# Substitutions in a nanobody against type III pantothenate kinase

Target, bacterial type III pantothenate kinase: MLLAIDVGNTHTVVGVHDGADWIAMWRRSTDADDTEDQIGVWLRGLFDLSGLPWKVDSAICASVVPALDPALDKMCERWLNVRLRFLRRGDQVGLKVSYEPPTAVGADRLANALGALVKYRPPIIVVDFGTATTFDAIDSEGTYAGGAILPGVHVSSQALFGRAAKLPAVEFKAPEKAIGKTTVQSLQSGIMLGYAGAIDALAARIGAELGEARVIATGGLGSLFLGLCESLEEYEPTLTLDGLLVAHERLSGN

Starting nanobody, numbered sequentially along the chain: QVQLVESGGGLVQAGDSLTLSCAASGRTDDGYRMGWFRQHPGKEREFVASIDLDDLITYYADSVKGRFTISRDDVKNMVYLQMNSLKPEDTAVYYCAASHAMFLRNPGLGYIYWGQGTQVTVSS

Predicted starting complex, target first:
Amino acid sequence: MLLAIDVGNTHTVVGVHDGADWIAMWRRSTDADDTEDQIGVWLRGLFDLSGLPWKVDSAICASVVPALDPALDKMCERWLNVRLRFLRRGDQVGLKVSYEPPTAVGADRLANALGALVKYRPPIIVVDFGTATTFDAIDSEGTYAGGAILPGVHVSSQALFGRAAKLPAVEFKAPEKAIGKTTVQSLQSGIMLGYAGAIDALAARIGAELGEARVIATGGLGSLFLGLCESLEEYEPTLTLDGLLVAHERLSGN
Amino acid sequence: QVQLVESGGGLVQAGDSLTLSCAASGRTDDGYRMGWFRQHPGKEREFVASIDLDDLITYYADSVKGRFTISRDDVKNMVYLQMNSLKPEDTAVYYCAASHAMFLRNPGLGYIYWGQGTQVTVSS
Repeated sequence: MLLAIDVGNTHTVVGVHDGADWIAMWRRSTDADDTEDQIGVWLRGLFDLSGLPWKVDSAICASVVPALDPALDKMCERWLNVRLRFLRRGDQVGLKVSYEPPTAVGADRLANALGALVKYRPPIIVVDFGTATTFDAIDSEGTYAGGAILPGVHVSSQALFGRAAKLPAVEFKAPEKAIGKTTVQSLQSGIMLGYAGAIDALAARIGAELGEARVIATGGLGSLFLGLCESLEEYEPTLTLDGLLVAHERLSGN
Repeated sequence: QVQLVESGGGLVQAGDSLTLSCAASGRTDDGYRMGWFRQHPGKEREFVASIDLDDLITYYADSVKGRFTISRDDVKNMVYLQMNSLKPEDTAVYYCAASHAMFLRNPGLGYIYWGQGTQVTVSS
């Protein structure tokens, strides 16, 4: 069994892969102060509750929170008796990176690119609806060519709500009409339809630079925007973890 | 931490319908798998239905397929169990449950938060 850990700025996702399929996935808030034993107790409890044997053969991580890396590695050593491998650079796994500097590409974005390349022919645009919404451009030769970063849907909504005390928090739901007749409808129009327009515009510009690229979505809100964005063709909810599986196979000489 | 409160239980006759509700409060992370379980007198709790919140995928125990429907109202943070064509053997205490699991192959496992339960009694 493979343990795959995706450490994001807001959430950490942990998956278990049995060699054929993902058999479990969990999410927790990312806390840079977590100790190896806090993480170990938490994960052991989830394995037990899920009817999974407390054993993995390998462990791999994509982390954008370096402060947590030693605790995760120590957790894997003390609790699972395995070393945690880290995806840090494209060259570790045969992914060419055209970015300046190449080491500035986050491990999650590298994993997304790997996952996409196994499933789709390049050129590819990956739109990841996370804490930030990221666009990752993969050119026709399979090289990570760069991308774009914009505030995520939650961050954008919170910025508006936090600055305007009379504006209520609203459900992330597209209104029937773009012209809102109420404050709630006006907020939903801007947050949902406006954001979808921004995604489409940027995907079109990046696509023009790459040639005719396939645009795929991932991240927690990606399924919601798949129906709203004309540019989004597919939703891959496990893309980052799929990329870590690919990275693990390449690091293991498979 | 998540707090779960069930409502909508009661006494009904065989063939009737009933809707159970579960109000979830506490944590703001919306990725829980939510489920319904039931416990017959003197027996262990058994799985009834679950719903994955991100993709709205539903699972049902064989004994309730086609009769029960689980659903979610994201605005109210509510999960419902619509129970149709009720039978005396559906008599049990019904529990709402929640999991941090985004996915688990077994839909009846991995639940860590539980409500207090609501009694459903189906008379012939």

All structures and binding effects described here are computed, not measured.

## p.Phe103Thr + p.Gly110Tyr

The predicted outcome of this pair for target engagement is a loss. In the starting design, the first baseline, CDR3 residue Phe103 rests against target Ile23 and Met25. Its backbone hydrogen-bonds to that of Met25, while Gly110 bonds likewise to target Leu49. The variant has no reliable pose, and either the lost ring or the added bulk could be responsible.

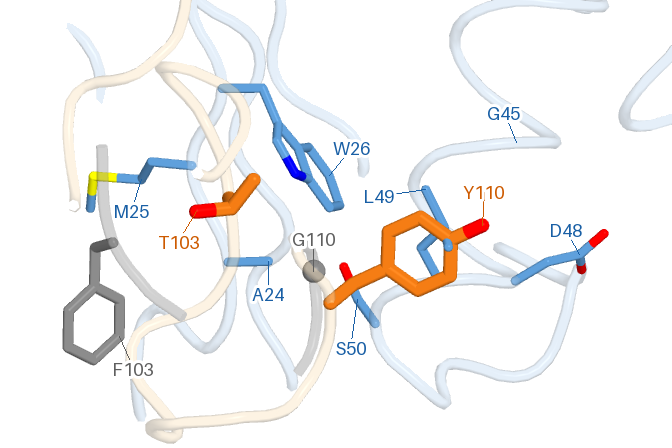
p.Phe103Thr + p.Gly110Tyr overlaid on the baseline pose near target Met25 and Leu49, with old side chains gray, new ones orange and target residues blue. Only one of the repeated predictions is pictured each time, with dashes for its possible hydrogen bonds; the text follows the consensus of the predictions, so the two can differ.

## p.Phe103Trp + p.Tyr111Lys

Under these substitutions, predicted binding is worse, and placement on the target is again uncertain. Tryptophan enlarges the ring beside target Ile23 and Met25, while lysine puts a charge where CDR3 Tyr111 grazes target Leu49. Their effects cannot be separated.

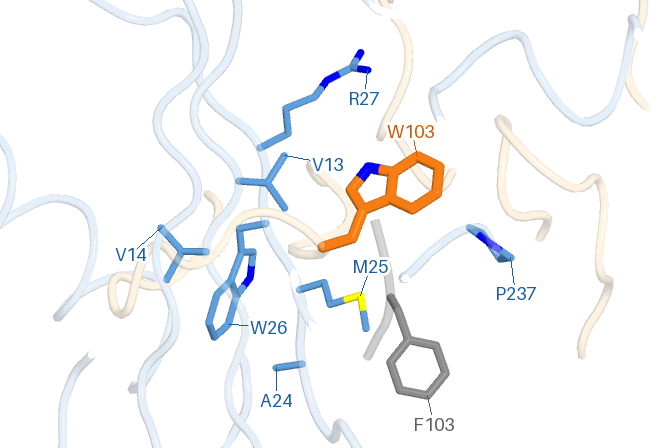
p.Phe103Trp overlaid on the baseline pose near target Ala24, Met25 and Trp26.

## p.Met102Leu + p.Leu104Phe

The computed change in binding is a decrease, with no dependable pose. In the baseline CDR3, Met102 lies across target strand residues Val13, Met25, Trp26 and Arg27 and shares a backbone hydrogen bond with Met25. Leu104 sits against target Ala24 and Ser50. Both replacements stay hydrophobic, so shape may be the problem.

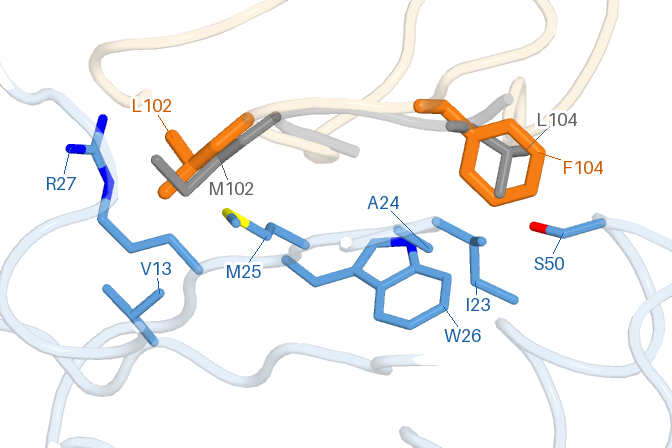
p.Met102Leu + p.Leu104Phe with target Val13, Ile23 through Arg27, and Ser50.

## p.Leu104Ser

The expected result is a loss of engagement, and the variant cannot be placed with confidence. Leucine bridges the target's strand at Ala24 and its helix at Ser50, a gap that small, polar serine probably cannot fill.

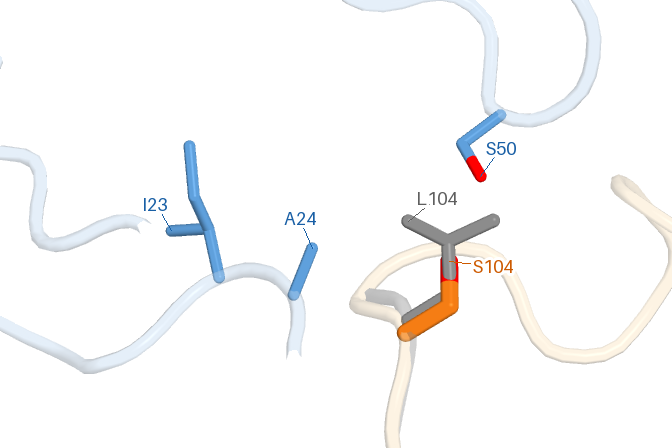
p.Leu104Ser beside target Ile23, Ala24 and Ser50.

## p.Ile112Leu

With leucine at this CDR3 position, modelled binding is better, and the variant becomes the baseline. Both side chains lean on target Leu49, so the contacts do not explain the gain. Moving the branch point away from the backbone may ease the fit against the helix.

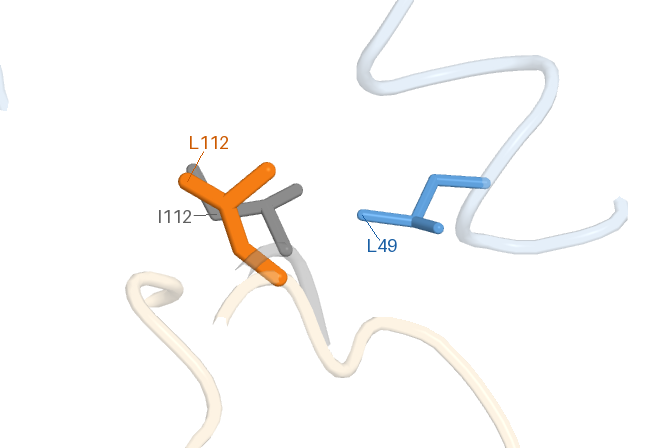
p.Ile112Leu beside target Leu49.

## p.Ala101Trp

The predicted change is a large decrease in binding, and no reliable pose emerges. CDR3 Ala101 only brushes target Met25 and Trp26, but light contact need not mean spare room. An indole here plausibly crowds the neighbouring Met102 and Phe103 off the strand.

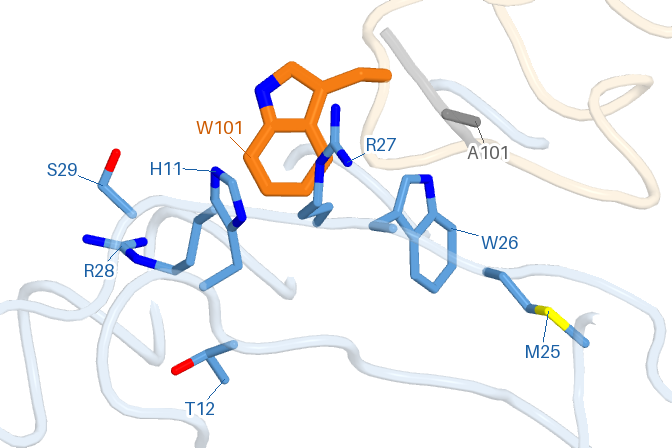
p.Ala101Trp overlaid on the baseline pose near target Met25, Trp26 and Arg27.

## p.Leu104Pro

The computed outcome is a large loss, with the pose left uncertain. Proline lacks leucine's reach toward target Ala24 and Ser50. It also restricts the backbone, which may disturb the adjacent hydrogen bonding to target Met25.

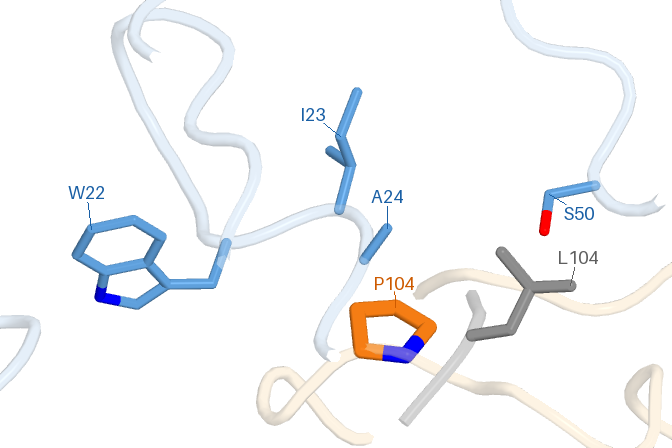
p.Leu104Pro with target Trp22, Ile23, Ala24 and Ser50.

## p.Asp29Ser

Under this CDR1 substitution, predicted binding is essentially unaffected, and the baseline stands. Asp29 is only marginally in touch with target Arg27, and serine has no persistent partner. The negative charge seems to contribute little in this background.

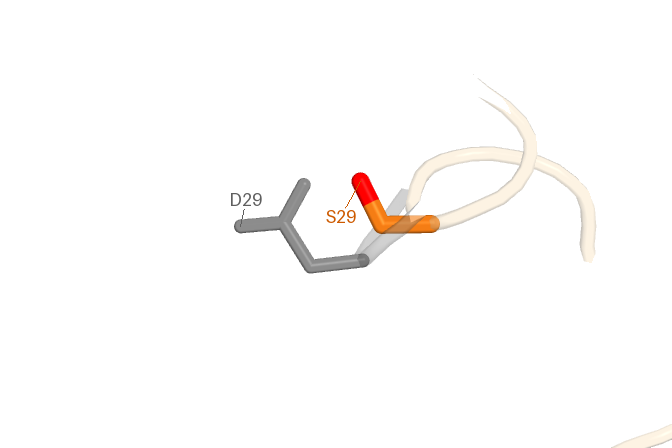
p.Asp29Ser, with no target residue near enough to draw.

## p.Tyr111Phe

The modelled change in binding is a decrease. With or without its hydroxyl, the ring just grazes target Leu49. Nanobody Leu104 even gains contact with target Trp26, and nanobody Arg105 a salt bridge to target Asp21. These contacts leave the loss unexplained, and tyrosine stays.

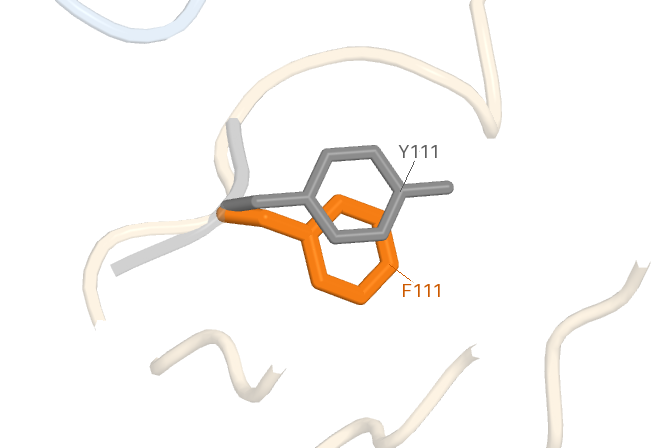
p.Tyr111Phe, with no target residue close enough to show.

## p.His100Gln + p.Met102Ile

The predicted outcome of this CDR3 pair is an improvement, and both substitutions enter the baseline. His100 makes only glancing contact with target Arg27, whereas Gln100 forms a backbone hydrogen bond with it and also hydrogen-bonds to target Trp42. Ile102 keeps methionine's contacts.

Elsewhere, nanobody Asp30 trades a salt bridge with target Arg27 for hydrogen bonding to target Ser29, and nanobody Arg105 loses its backbone bond to target Ile23. This variant alone cannot apportion the credit.

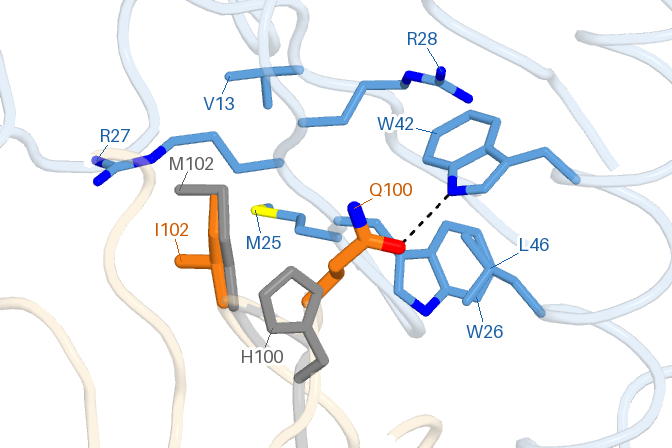
p.His100Gln + p.Met102Ile with target Val13, Met25 through Arg28, Trp42 and Leu46.

## p.Leu104Phe

With phenylalanine introduced by itself, expected binding is far worse, and there is no trustworthy pose. The ring is broader and more rigid than leucine, and probably fits poorly between target Ala24 and Ser50.

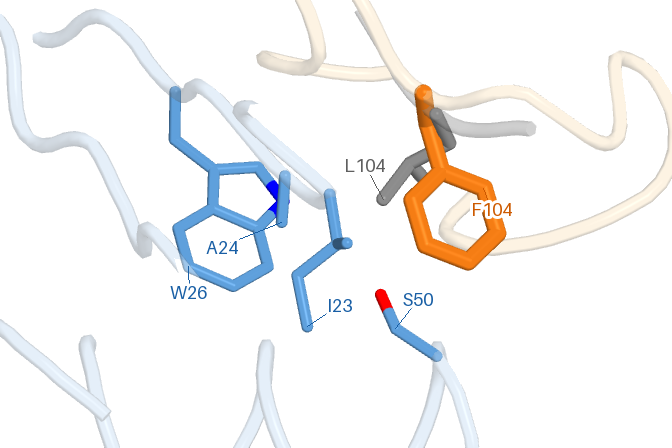
p.Leu104Phe beside target Ile23, Ala24, Trp26 and Ser50.

## p.Tyr32Leu + p.Leu104Phe

The computed change is a decrease in binding, though a smaller one than for p.Leu104Phe alone. In CDR1, Leu32 settles against target Arg27, where Tyr32 has no lasting contact. Phe104 now touches target Ala24 and Ser50, so the ring can be accommodated. Leu32 appears to offset part of its cost, but neither substitution is kept.

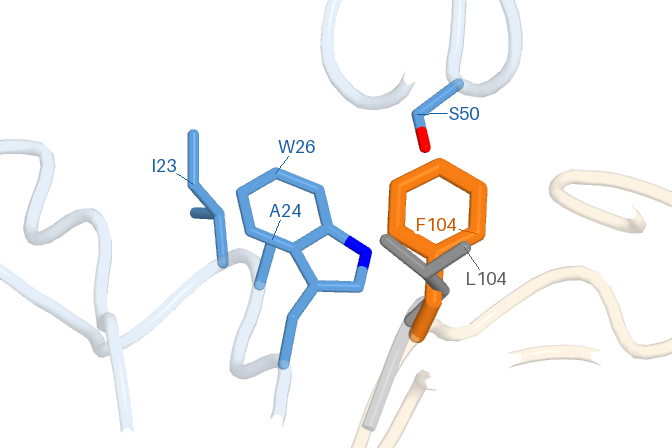
p.Leu104Phe in the double variant, with target Ile23, Ala24, Trp26 and Ser50.

## p.Gln100Ile

The predicted outcome is no appreciable change, and glutamine stays. Isoleucine gives up the hydrogen bonds to target Arg27 and Trp42 and instead contacts target Leu46. Nanobody Arg105 regains its backbone bond to target Ile23, while nanobody Asp30 loses its bonds to target Ser29. Polar and hydrophobic contacts seem to trade about evenly here.

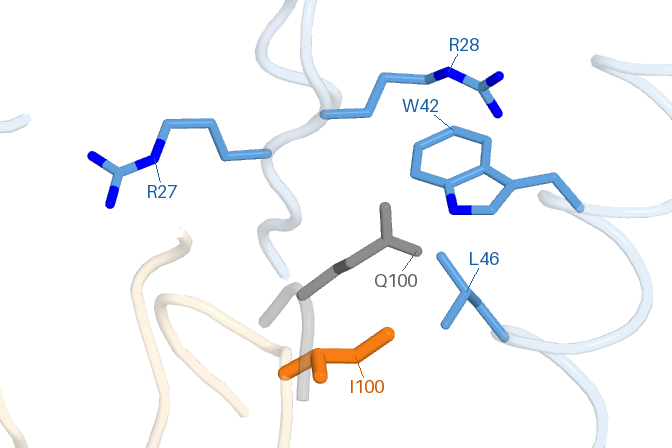
p.Gln100Ile with target Arg27, Arg28, Trp42 and Leu46.

## p.Leu112Gln

Under this substitution, modelled binding is better, and Gln112 joins the baseline. It keeps the contact with target Leu49 and extends to Leu46 on the same helix. Glutamine's longer reach may let its methylenes lie against the leucines while the amide stays solvated.

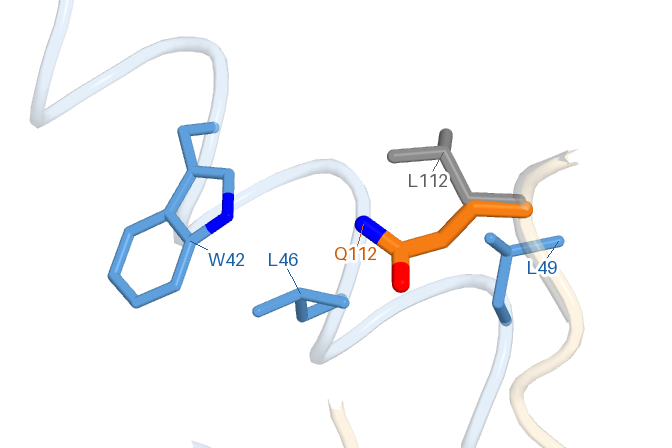
p.Leu112Gln with target Trp42, Leu46 and Leu49.

## p.Phe103Ser

The expected change in binding is a decrease. Serine retains the backbone hydrogen bond and side-chain contact with target Met25 but no longer reaches target Ile23. A new hydrogen bond from nanobody Asp29 to target Ser29 does not compensate. The ring's hydrophobic coverage therefore seems to matter beyond the backbone pairing.

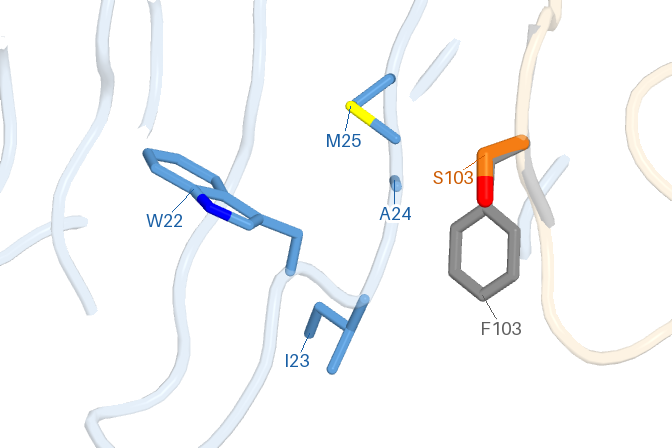
p.Phe103Ser beside target Trp22 through Met25.

## p.Ile102Met

The computed outcome of restoring methionine is an improvement, and the baseline adopts it. The residue's partners remain target Val13, Met25, Trp26 and Arg27, but nanobody Asp29 gains hydrogen bonds to target His11, Arg27 and Ser29. A flexible, unbranched chain may seat the nanobody better along the strand. This suggests that the earlier paired gain comes from Gln100, although that substitution is never tested alone.

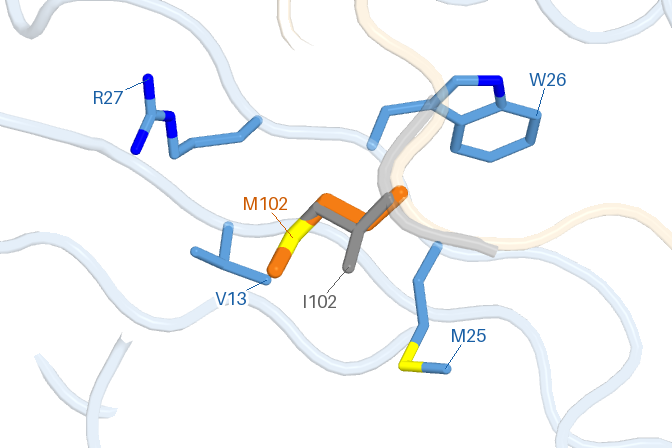
p.Ile102Met with target Val13, Met25, Trp26 and Arg27.

## p.Leu53Ile

With isoleucine at this CDR2 position, predicted binding is worse, so leucine remains. Either residue merely skims target Arg27, and the contacts offer no explanation.

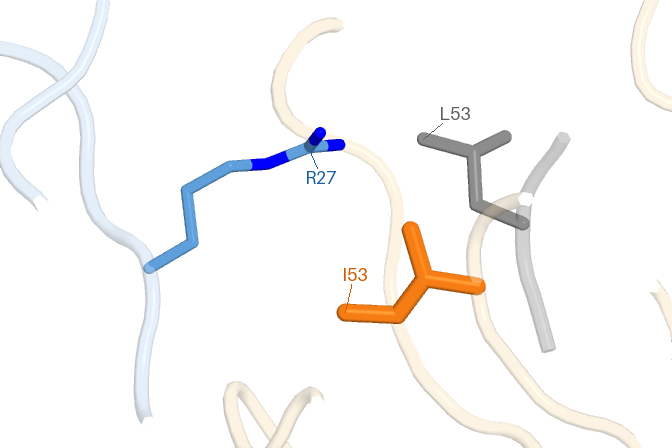
p.Leu53Ile beside target Arg27.

## The resulting design and what the target favors

The best design overall carries p.His100Gln + p.Ile112Gln relative to the start. Its predicted binding is far better, and its interface is modelled with confidence.

Final nanobody: QVQLVESGGGLVQAGDSLTLSCAASGRTDDGYRMGWFRQHPGKEREFVASIDLDDLITYYADSVKGRFTISRDDVKNMVYLQMNSLKPEDTAVYYCAASQAMFLRNPGLGYQYWGQGTQVTVSS

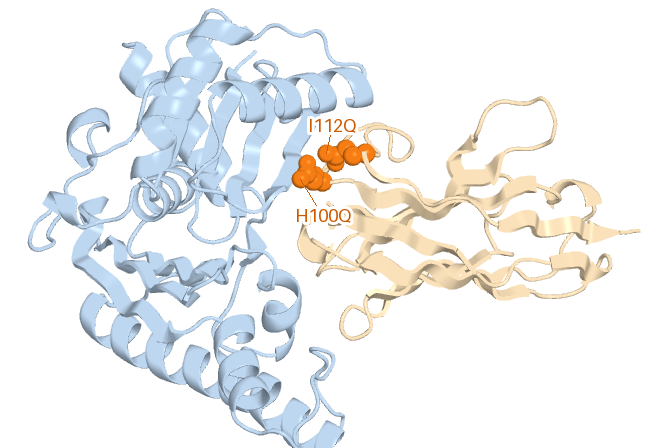
The whole final complex, with the target pale blue, the nanobody pale orange and side chains that differ from the start as orange spheres.

The predictions favor a CDR3 that pairs its backbone with the target strand at Met25 and Arg27 and covers the adjoining surface with well-fitted hydrophobic side chains. Flexible methionine suits nanobody position 102, over target Val13 and Met25 through Arg27. Phenylalanine suits 103, against target Trp22, Ile23 and Met25. Leucine at 104, between target Ala24 and Ser50, outperforms the polar, cyclic and aromatic replacements tried.

Along the target helix, the predictions favor glutamine at nanobody position 112 to reach Leu46 and Leu49, and accept glutamine or isoleucine at 100. Nanobody Leu109 against target Ser50 and the Gly110 backbone bond to target Leu49 complete this side. At the periphery, CDR1 Asp29 and Asp30 hydrogen-bond around target Ser29, CDR2 Asp54 meets target Gly220, and framework Val75 meets target Ala169 through Glu171, though none of these is shown to be essential.

The predictions argue against a bulky residue at 101, a small polar one at 103 and reshaping 104. They also favor leaving nanobody Tyr111 and Leu53 alone, since even conservative substitutions at these lightly contacting positions lower computed binding.